# Nanobody mutations against ribonuclease HII

The target is ribonuclease HII from a Bacillota bacterium, an enzyme that cleaves RNA in RNA–DNA hybrids. The sequence used may cover only one domain.

Target sequence: MAKWQLEQELMNNGFTLVGGCDEVGRGPLAGPVVAAVTVFKDCRLEGLRDSKRLADKRRRQLSREICAQAVAVGIGVVQNETIDRVNILEATRLAMLSAWRHLHTKAGYLLIDAVDLPSLEGVVPCRSLVRGDQHCASIAAASIIAKVYRDKLMQHYHRLYPMYGFAANKGYPTAEHRAALQEHGPSPIHRRSFNGVETK

The binder is a 119-residue nanobody (VHH), with binding loops CDR1, CDR2 and CDR3.

Starting nanobody: QVQLVESGGGLVQPGGSLRLSCAASGSFSSVRYVGWYRQAPGEQRESVASMDSDGIIYYADSVKGRFTISRDNAKNTVALQMNSLKPEDTAVYYCHAFLELRGEYRSYWGQGTQVTVSS

Folding the sequences together gives this model.
């Protein structure tokens, strides 16, 4: 279970609003990378853990509770075309920055999973944490929001391009997804710069 | 802006039933979650029931089997059928909705409707 220890320490030291930031979708061969920022004024929400360890129904339930209890929730989406133009690391930073910018209420301190955000230097105090979604409840909350959001987008893309199995694989490189790529070629949402998507 | 208006609260005996309704005004096409929360005096607000945009329903353990959430998209309403009411169900009940707008979730709450279960 992710803990509120760091967030509570920050709040005790005068940061009345603490945000968590995480992304989902760096590894898939298709679809966007999605980031979220979740802003909290208290540390009361229970049951937070990294989104991959949660069953889908529990993840959706927690997403609802996060949205009800957070001060603000921002989402950023960066499409495959932009990922191909810049790279997955910069696309992740762009998604996180977009999630931050969408907030109607900004955090006074931002905890970020693994990736630094140079564009926020001098804007808000930030701290990047290795495996932050496993240790920090605010980051775990952001991972849940991002995962639920991206899974929904991939269900939509499955309806548009049903031959790739996106509803189940979410664009990740499963054997079934790779076989579909060989048979049908890449869809408009495939990341053409990623290994295994195009033949040259 | 979305406005949410609850109705159907009141005083009822233990074992009785009530039906709460929540009418939404304004644009509601981007709803991600809609549902009901309740708050008793001196307690924290707690989730009772909700429905996401795919129709997946959640109930709190304390109300499973007794309460039923439903949505009428044509009337833009959400209802909570409450059966087998207990004194512990006494609370103000709030309609709650999340809409996504331009990359942000926006949370809207109704004014609340009182439910009192008294023997």
């Amino acid at each position: 279970m992710a803990k509120w220890q760091l967030e509570q320490e920050l709040m005790n030291n005068g940061f009345t609003l603490v945000g968590g930031c995480d992304e989902v979708g760096r590894g898939p061969l298709a679809g966007p990378v999605v980031a979220a920022v979740t802003v909290f004024k208290d540390c009361r929400l229970e049951g937070l853990r990294d989104s991959k360890r949660l069953a889908d129904k529990r993840r959706r339930q927690l997403s609802r509770e996060i949205c009800a209890q957070a001060v603000a929730v921002g989402i950023g989406v960066v499409q495959n075309e932009t990922i191909d133009r810049v790279n997955i690391l910069e696309a992740t930073r762009l998604a996180m920055l977009s999630a931050w910018r969408h907030l109607h209420t900004k955090a006074g301190y931002l905890l970020i999973d693994a990736v630094d955000l140079p564009s926020l230097e001098g804007v808000v105090p930030c701290r990047s944490l290795v495996r932050g979604d496993q240790h920090c409840a605010s980051i775990a909350a952001a991972s849940i929001i991002a995962k639920v959001y991206r899974d929904k987008l991939m269900q939509h893309y499955h309806r548009l391009y049903p031959m790739y199995g996106f509803a189940a694989n979410k664009g990740y490189p499963t054997a079934e997804h790779r076989a579909a790529l060989q048979e049908h070629g890449p869809s408009p949402i495939h990341r053409r710069s990623f290994n295994g998507v195009e033949t040259k | 802006q979305v406005q949410l208006v609850e109705s159907g609260g009141g005083l009822v005996q233990p074992g009785g039933s009530l039906r709460l309704s929540c009418a939404a005004s304004g644009s509601f096409s981007s709803v991600r979650y809609v549902g009901w929360y309740r708050q008793a005096p001196g307690e924290q607000r707690e989730s009772v029931a909700s429905m996401d945009s795919d129709g997946i329903i959640y109930y709190a353990d304390s109300v499973k089997g007794r309460f039923t959430i439903s949505r009428d998209n044509a009337k833009n309403t959400v209802a909570l059928q409450m059966n087998s009411l207990k004194p512990e169900d006494t609370a103000v009940y709030y309609c709650h909705a999340f809409l996504e707008l331009r990359g942000e979730y926006r949370s809207y709450w109704g004014q609340g409707t009182q439910v009192t279960v008294s023997s």

Residues are numbered sequentially along each chain, without an antibody numbering scheme. The site on the target includes helices bearing Arg60, Arg64, Cys67, Tyr149 and Lys152, a strand from Ala72 to Ile75, and a loop containing His104.

All structures and outcomes here are computed, and none has been tested experimentally. Every mutation is in the nanobody. Each variant is built on and compared with the current lead, initially the starting design.

## p.Tyr58Gly + p.Arg102Tyr

This pair is disfavored by the calculation. In the current lead, Tyr58 in CDR2 hydrogen-bonds to target Gln61 and rests against target Arg64, while Arg102 in CDR3 only grazes target His102. The variant has no reliable pose. Removing the side chain at 58 is the likelier cause, but neither mutation is isolated here.

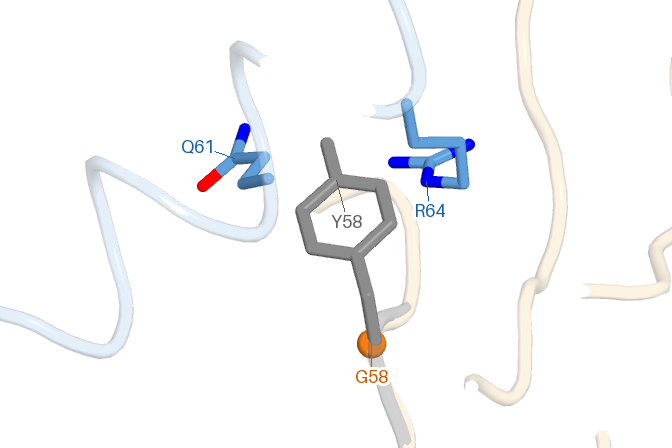
p.Tyr58Gly overlaid on the earlier pose near target Gln61 and Arg64, with the old side chain gray, the new one orange and target residues blue. These views use one predicted model apiece and draw its polar contacts as dashes; some don't hold up in repeat predictions, and the text doesn't count them.

## p.Phe98Leu

Predicted affinity increases greatly, and the variant becomes the current lead. Phe98 in CDR3 lies against target Arg64 and Cys67, whereas leucine keeps only the Cys67 contact. Elsewhere, binder Arg106 gains contact with target His104, and binder Arg32 comes close to the like-charged target Lys152. A smaller hydrophobic side chain may let the loop settle better, though the contacts do not explain so large a gain.

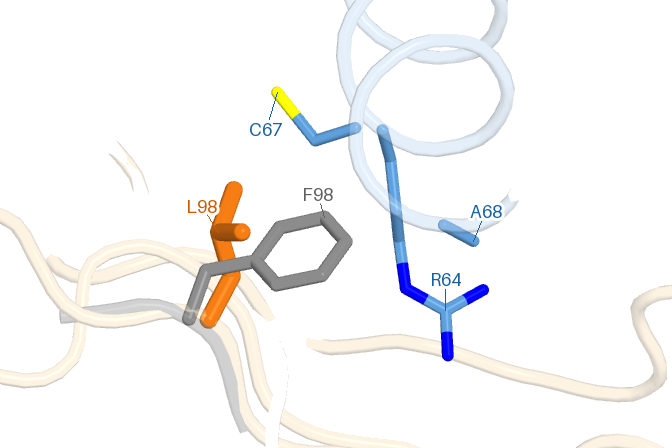
p.Phe98Leu with target Arg64, Cys67 and Ala68.

## p.Ile56Val + p.Tyr58His + p.Leu98Tyr

Together these are predicted to be severely damaging. In the current lead's CDR2, Ile56 brushes target Arg60 and Tyr58 sits against target Gln61. No dependable pose emerges for the variant. Tyrosine restores an aromatic ring where leucine has just outperformed phenylalanine, so crowding near target Cys67 is plausible, although the CDR2 mutations may contribute.

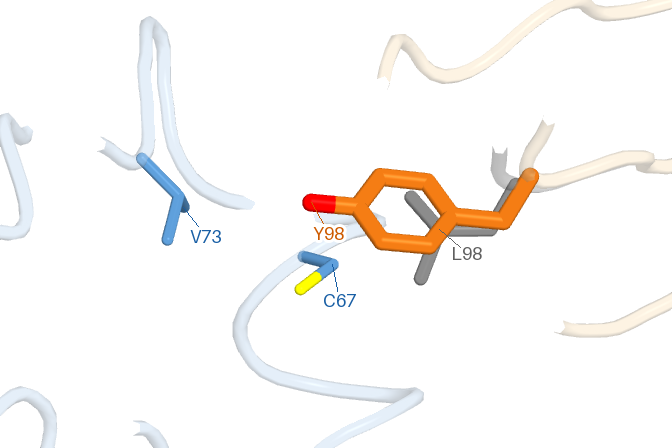
p.Leu98Tyr overlaid on the earlier pose, with target Cys67 and Val73.

## p.Tyr105Ser + p.Ser107Gln

The calculation strongly disfavors this CDR3 pair. Tyr105 normally covers a hydrophobic patch formed by target Cys67, Val73, Ile75, Ile145 and Tyr149, and its backbone hydrogen-bonds to that of Val73. Binder Ser107 hydrogen-bonds to the backbone of target Cys67. The variant cannot be placed with confidence. Serine is probably too small and polar for the patch, and glutamine may be too long to replace Ser107.

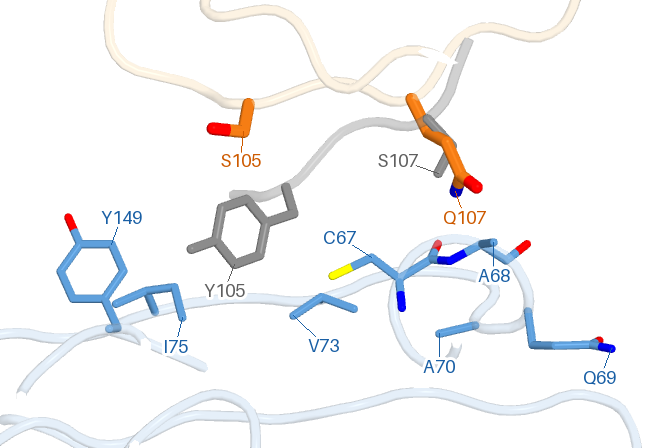
p.Tyr105Ser + p.Ser107Gln overlaid on the earlier pose, with target Cys67, Ala68, Val73, Ile75 and Tyr149.

## p.Glu100Asn

This mutation is predicted to diminish binding sharply. Glu100 in CDR3 both leans on and hydrogen-bonds to target Tyr149, which asparagine scarcely reaches. A new contact between binder Glu104 and target His102 does not compensate. The neutral amide is likely a poorer partner than a carboxylate for the tyrosine hydroxyl.

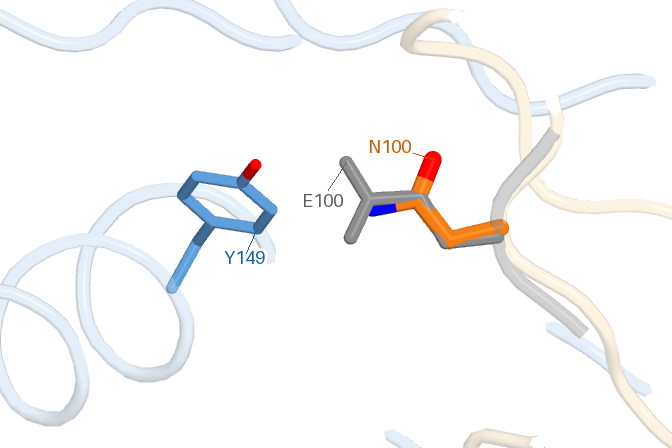
p.Glu100Asn with target Tyr149.

## p.Asp54Trp + p.Ile56Gln + p.Leu98Asn

Predicted affinity decreases with this combination. The nanobody adopts a different pose, giving up the salt bridge from CDR2's Asp54 to target Lys152 and the contacts of Ile56 and Leu98 with target Arg60 and Cys67. Instead, Trp54 meets target Arg26, Gln56 meets target Phe194, and Asn98 hydrogen-bonds to target Asp116. Losing both an acid and a hydrophobic contact may make the original site less attractive.

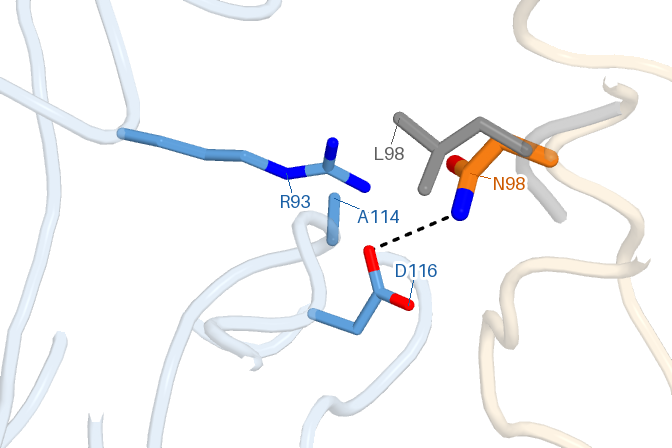
p.Leu98Asn with the old binder overlaid on the new pose, near target Arg93, Ala114 and Asp116.

## p.Ile56Asn + p.Tyr58Asn + p.Arg102Ser

These mutations are predicted to diminish binding. Asn56 makes no lasting target contact, and Asn58 trades tyrosine's packing against target Gln61 for a glancing touch on target Lys57. Ser102 remains as marginal as arginine was. Binder Tyr33 also loses a hydrogen bond to the backbone of target Arg60. The neutral amides seem to loosen CDR2's hold on this helix without adding anything in return.

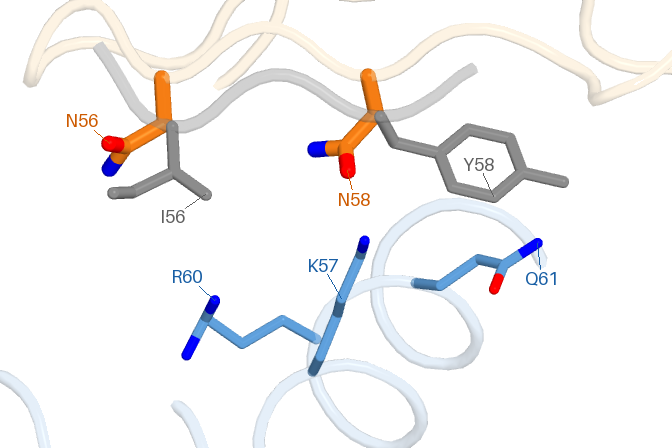
p.Tyr58Asn and p.Ile56Asn with target Lys57, Arg60 and Gln61.

## p.Asp54Ile

On its own, this mutation is predicted to be highly damaging. Isoleucine cannot form aspartate's salt bridge with target Lys152, and no trustworthy pose remains. A hydrophobic side chain probably suits this positively charged surface poorly, which also fits the variant containing Trp54.

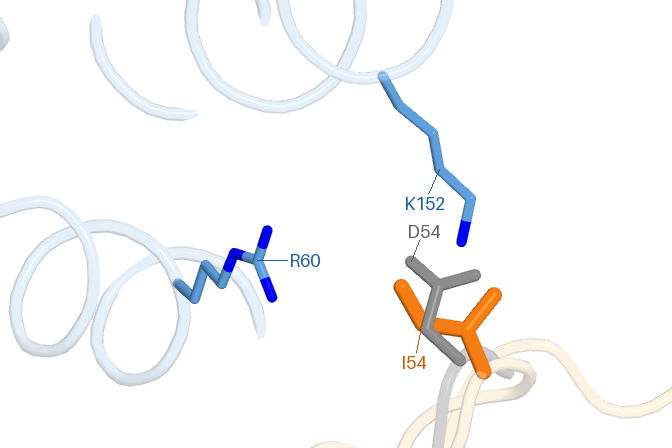
p.Asp54Ile overlaid on the earlier pose, with target Arg60 and Lys152.

## p.Tyr33Phe + p.Ser53Arg + p.Tyr105Ser

Predicted affinity decreases steeply. In the current lead, Tyr33 in CDR1 lies against target Arg64 and hydrogen-bonds to the Arg60 backbone, while Ser53 in CDR2 hydrogen-bonds to target Lys152. The variant's placement is uncertain, and each mutation could be responsible. Phenylalanine lacks the hydroxyl, arginine brings positive charge toward a lysine, and serine at 105 again offers little to the hydrophobic patch.

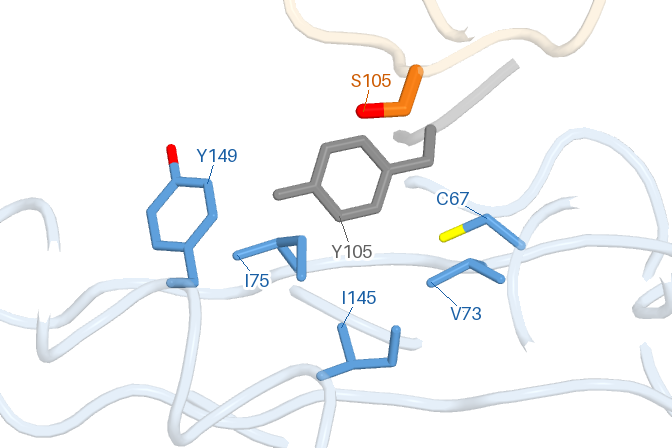
p.Tyr105Ser overlaid on the earlier pose, with target Cys67, Val73, Ile75, Ile145 and Tyr149.

## p.Arg102Tyr

Made alone, this mutation is favored by the calculation and is carried forward. Both side chains merely skim target His102, so contacts do not explain the gain. Shedding positive charge against a basic site may help. The result points toward Gly58 as the liability in the first variant, although that one still had Phe98.

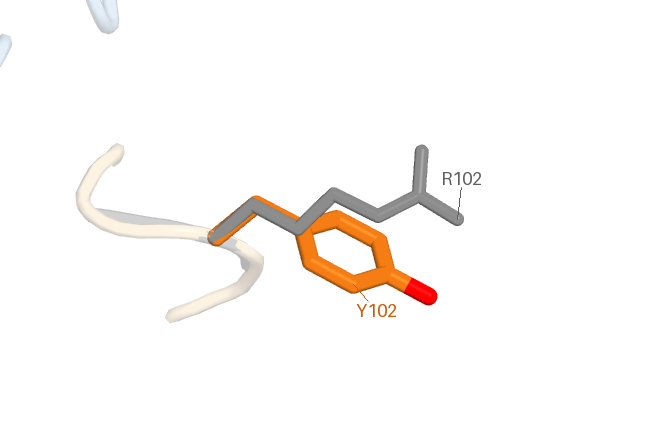
p.Arg102Tyr, with no target residue close enough to be drawn.

## p.Arg32Tyr + p.Tyr33Asp + p.Tyr102Gly

This set is predicted to boost binding, making it the current lead. In CDR1, Tyr32 only lightly touches target Lys152, but it removes the like-charge pairing that arginine made there. Asp33 keeps contact with target Arg64 and adds a salt bridge to it. Gly102 stays peripheral.

Binder Gln44 gains contact with target Arg44, while binder Ser53 and Asp54 lose their hydrogen bond and salt bridge to target Lys152. Better charge matching probably outweighs those losses, though no single mutation can be credited.

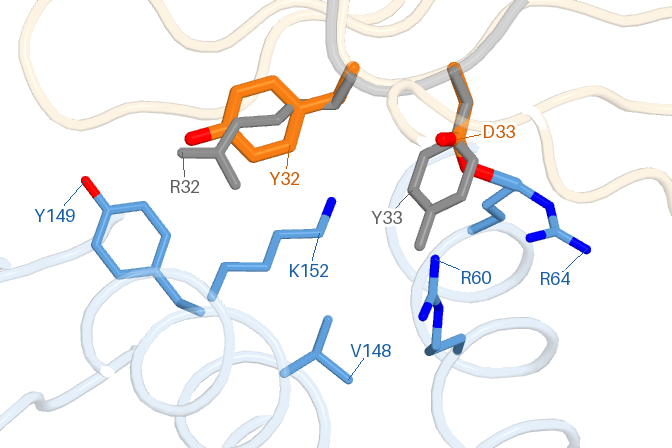
p.Tyr33Asp and p.Arg32Tyr with target Arg60, Arg64, Val148, Tyr149 and Lys152.

## p.Asp33Lys + p.Ser50His + p.Ser53Arg

The combination is heavily disfavored by the calculation. Target Arg64 is held in the current lead by the Asp33 salt bridge and a hydrogen bond from Ser50 in CDR2. The variant yields no convincing pose. Lys33 and Arg53 would likely be repelled by target Arg64 and Lys152, and histidine may crowd the space serine occupies.

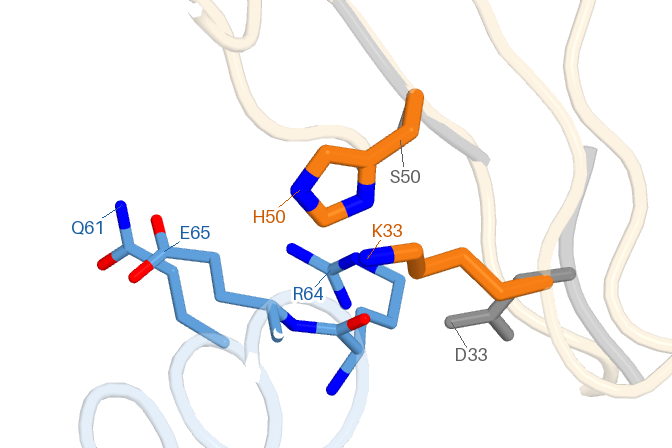
p.Asp33Lys and p.Ser50His overlaid on the earlier pose, with target Gln61, Arg64 and Glu65.

## p.Glu104Asp

Predicted affinity decreases substantially. Glu104 in CDR3 nestles against target Leu103 and hydrogen-bonds to both the side chain and backbone of target His104. Aspartate keeps the side-chain bond and contacts target His102, but loses Leu103 and the backbone bond. The binder's backbone hydrogen bond to target His102 also shifts from Gly103 to Gly102. Since the charge is unchanged, glutamate's extra reach appears to matter.

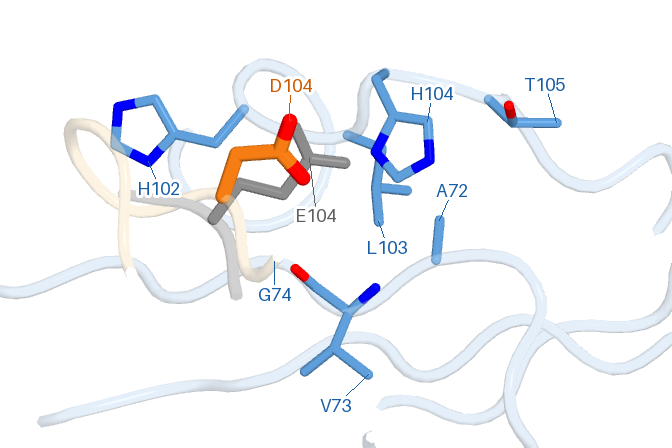
p.Glu104Asp with target Ala72 to Gly74 and His102 to Thr105.

## p.Tyr58Asp + p.Tyr105Leu

This pair is predicted to be advantageous and becomes the current lead. Tyr58 rests against target Lys57, Gln61 and Arg64, whereas Asp58 forms salt bridges with target Arg60 and Arg64. Leu105 gives up target Ile145 and Tyr149 but keeps Cys67, Val73, Ile75 and the backbone pairing.

Elsewhere, binder Tyr32 gains contact with target Tyr149, and binder Asp52 and Ser53 engage target Lys152. The binder loses contacts at Tyr37, Gln44 and Gly103. The salt bridges plausibly help while leucine preserves enough hydrophobic cover, but the two effects are not separated.

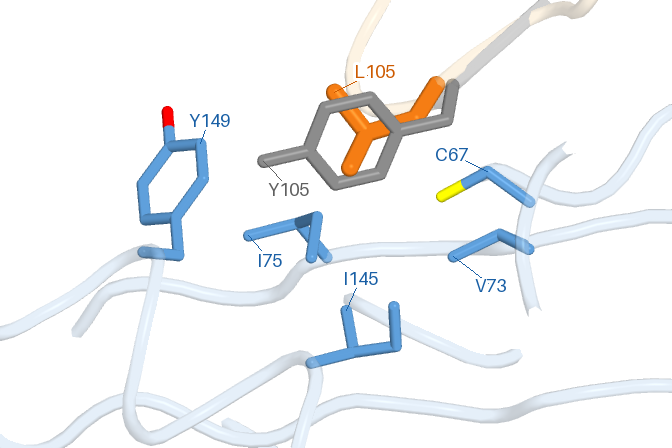
p.Tyr105Leu with target Cys67, Val73, Ile75, Ile145 and Tyr149.

## p.Tyr32Phe + p.Glu100Asp

These mutations are predicted to be tolerated, with essentially no change, so the current lead stays. Phe32 keeps tyrosine's contacts with target Tyr149 and Lys152 and adds Val148. Asp100 retains the packing and hydrogen bond to target Tyr149. Set beside Asn100, this suggests that charge matters more than length here, although the backgrounds differ.

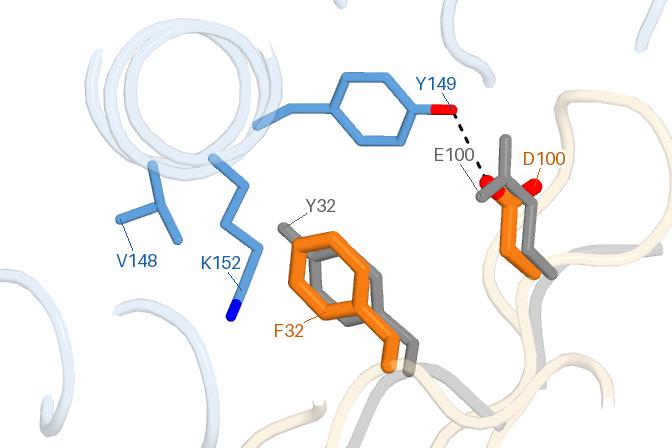
p.Tyr32Phe + p.Glu100Asp with target Val148, Tyr149 and Lys152.

## The best design

The best design carries p.Arg32Tyr + p.Tyr33Asp + p.Tyr58Asp + p.Phe98Leu + p.Arg102Gly + p.Tyr105Leu. Its predicted affinity is far above that of the starting design, and its interface is modelled with confidence.

Final nanobody: QVQLVESGGGLVQPGGSLRLSCAASGSFSSVYDVGWYRQAPGEQRESVASMDSDGIIDYADSVKGRFTISRDNAKNTVALQMNSLKPEDTAVYYCHALLELGGELRSYWGQGTQVTVSS

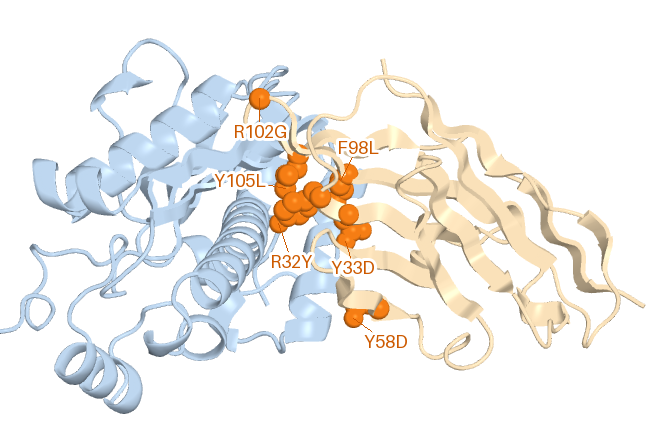
The final complex, with the target pale blue, the binder pale orange and side chains that differ from the start as orange spheres.

## What this target wants from a binder

The predictions favor acidic CDR1 and CDR2 residues against the target's basic helices. Binder Asp33 and Asp58 pair with target Arg64, and Asp58 also with Arg60. Binder Asp52 and Asp54 pair with target Lys152, and Asp54 also with Arg159. Serines at binder 50 and 53 add hydrogen bonds, and a neutral aromatic suits position 32.

In CDR3, the predictions favor leucine at 98 against target Cys67, a carboxylate at 100 for target Tyr149, and glutamate's length at 104 for target His104. Position 105 calls for a sizeable hydrophobic side chain over target Cys67, Val73 and Ile75, with the backbones of binder 103 and 105 bonded to the target strand. Position 102 is peripheral and accepts tyrosine or glycine.

The calculation most clearly disfavors Phe98, Ile54, Asn100 and Asp104 in the binder. Variants with Ser105, or with added positive charge at 33 or 53, also fare poorly in prediction, though those mutations appear only in combinations.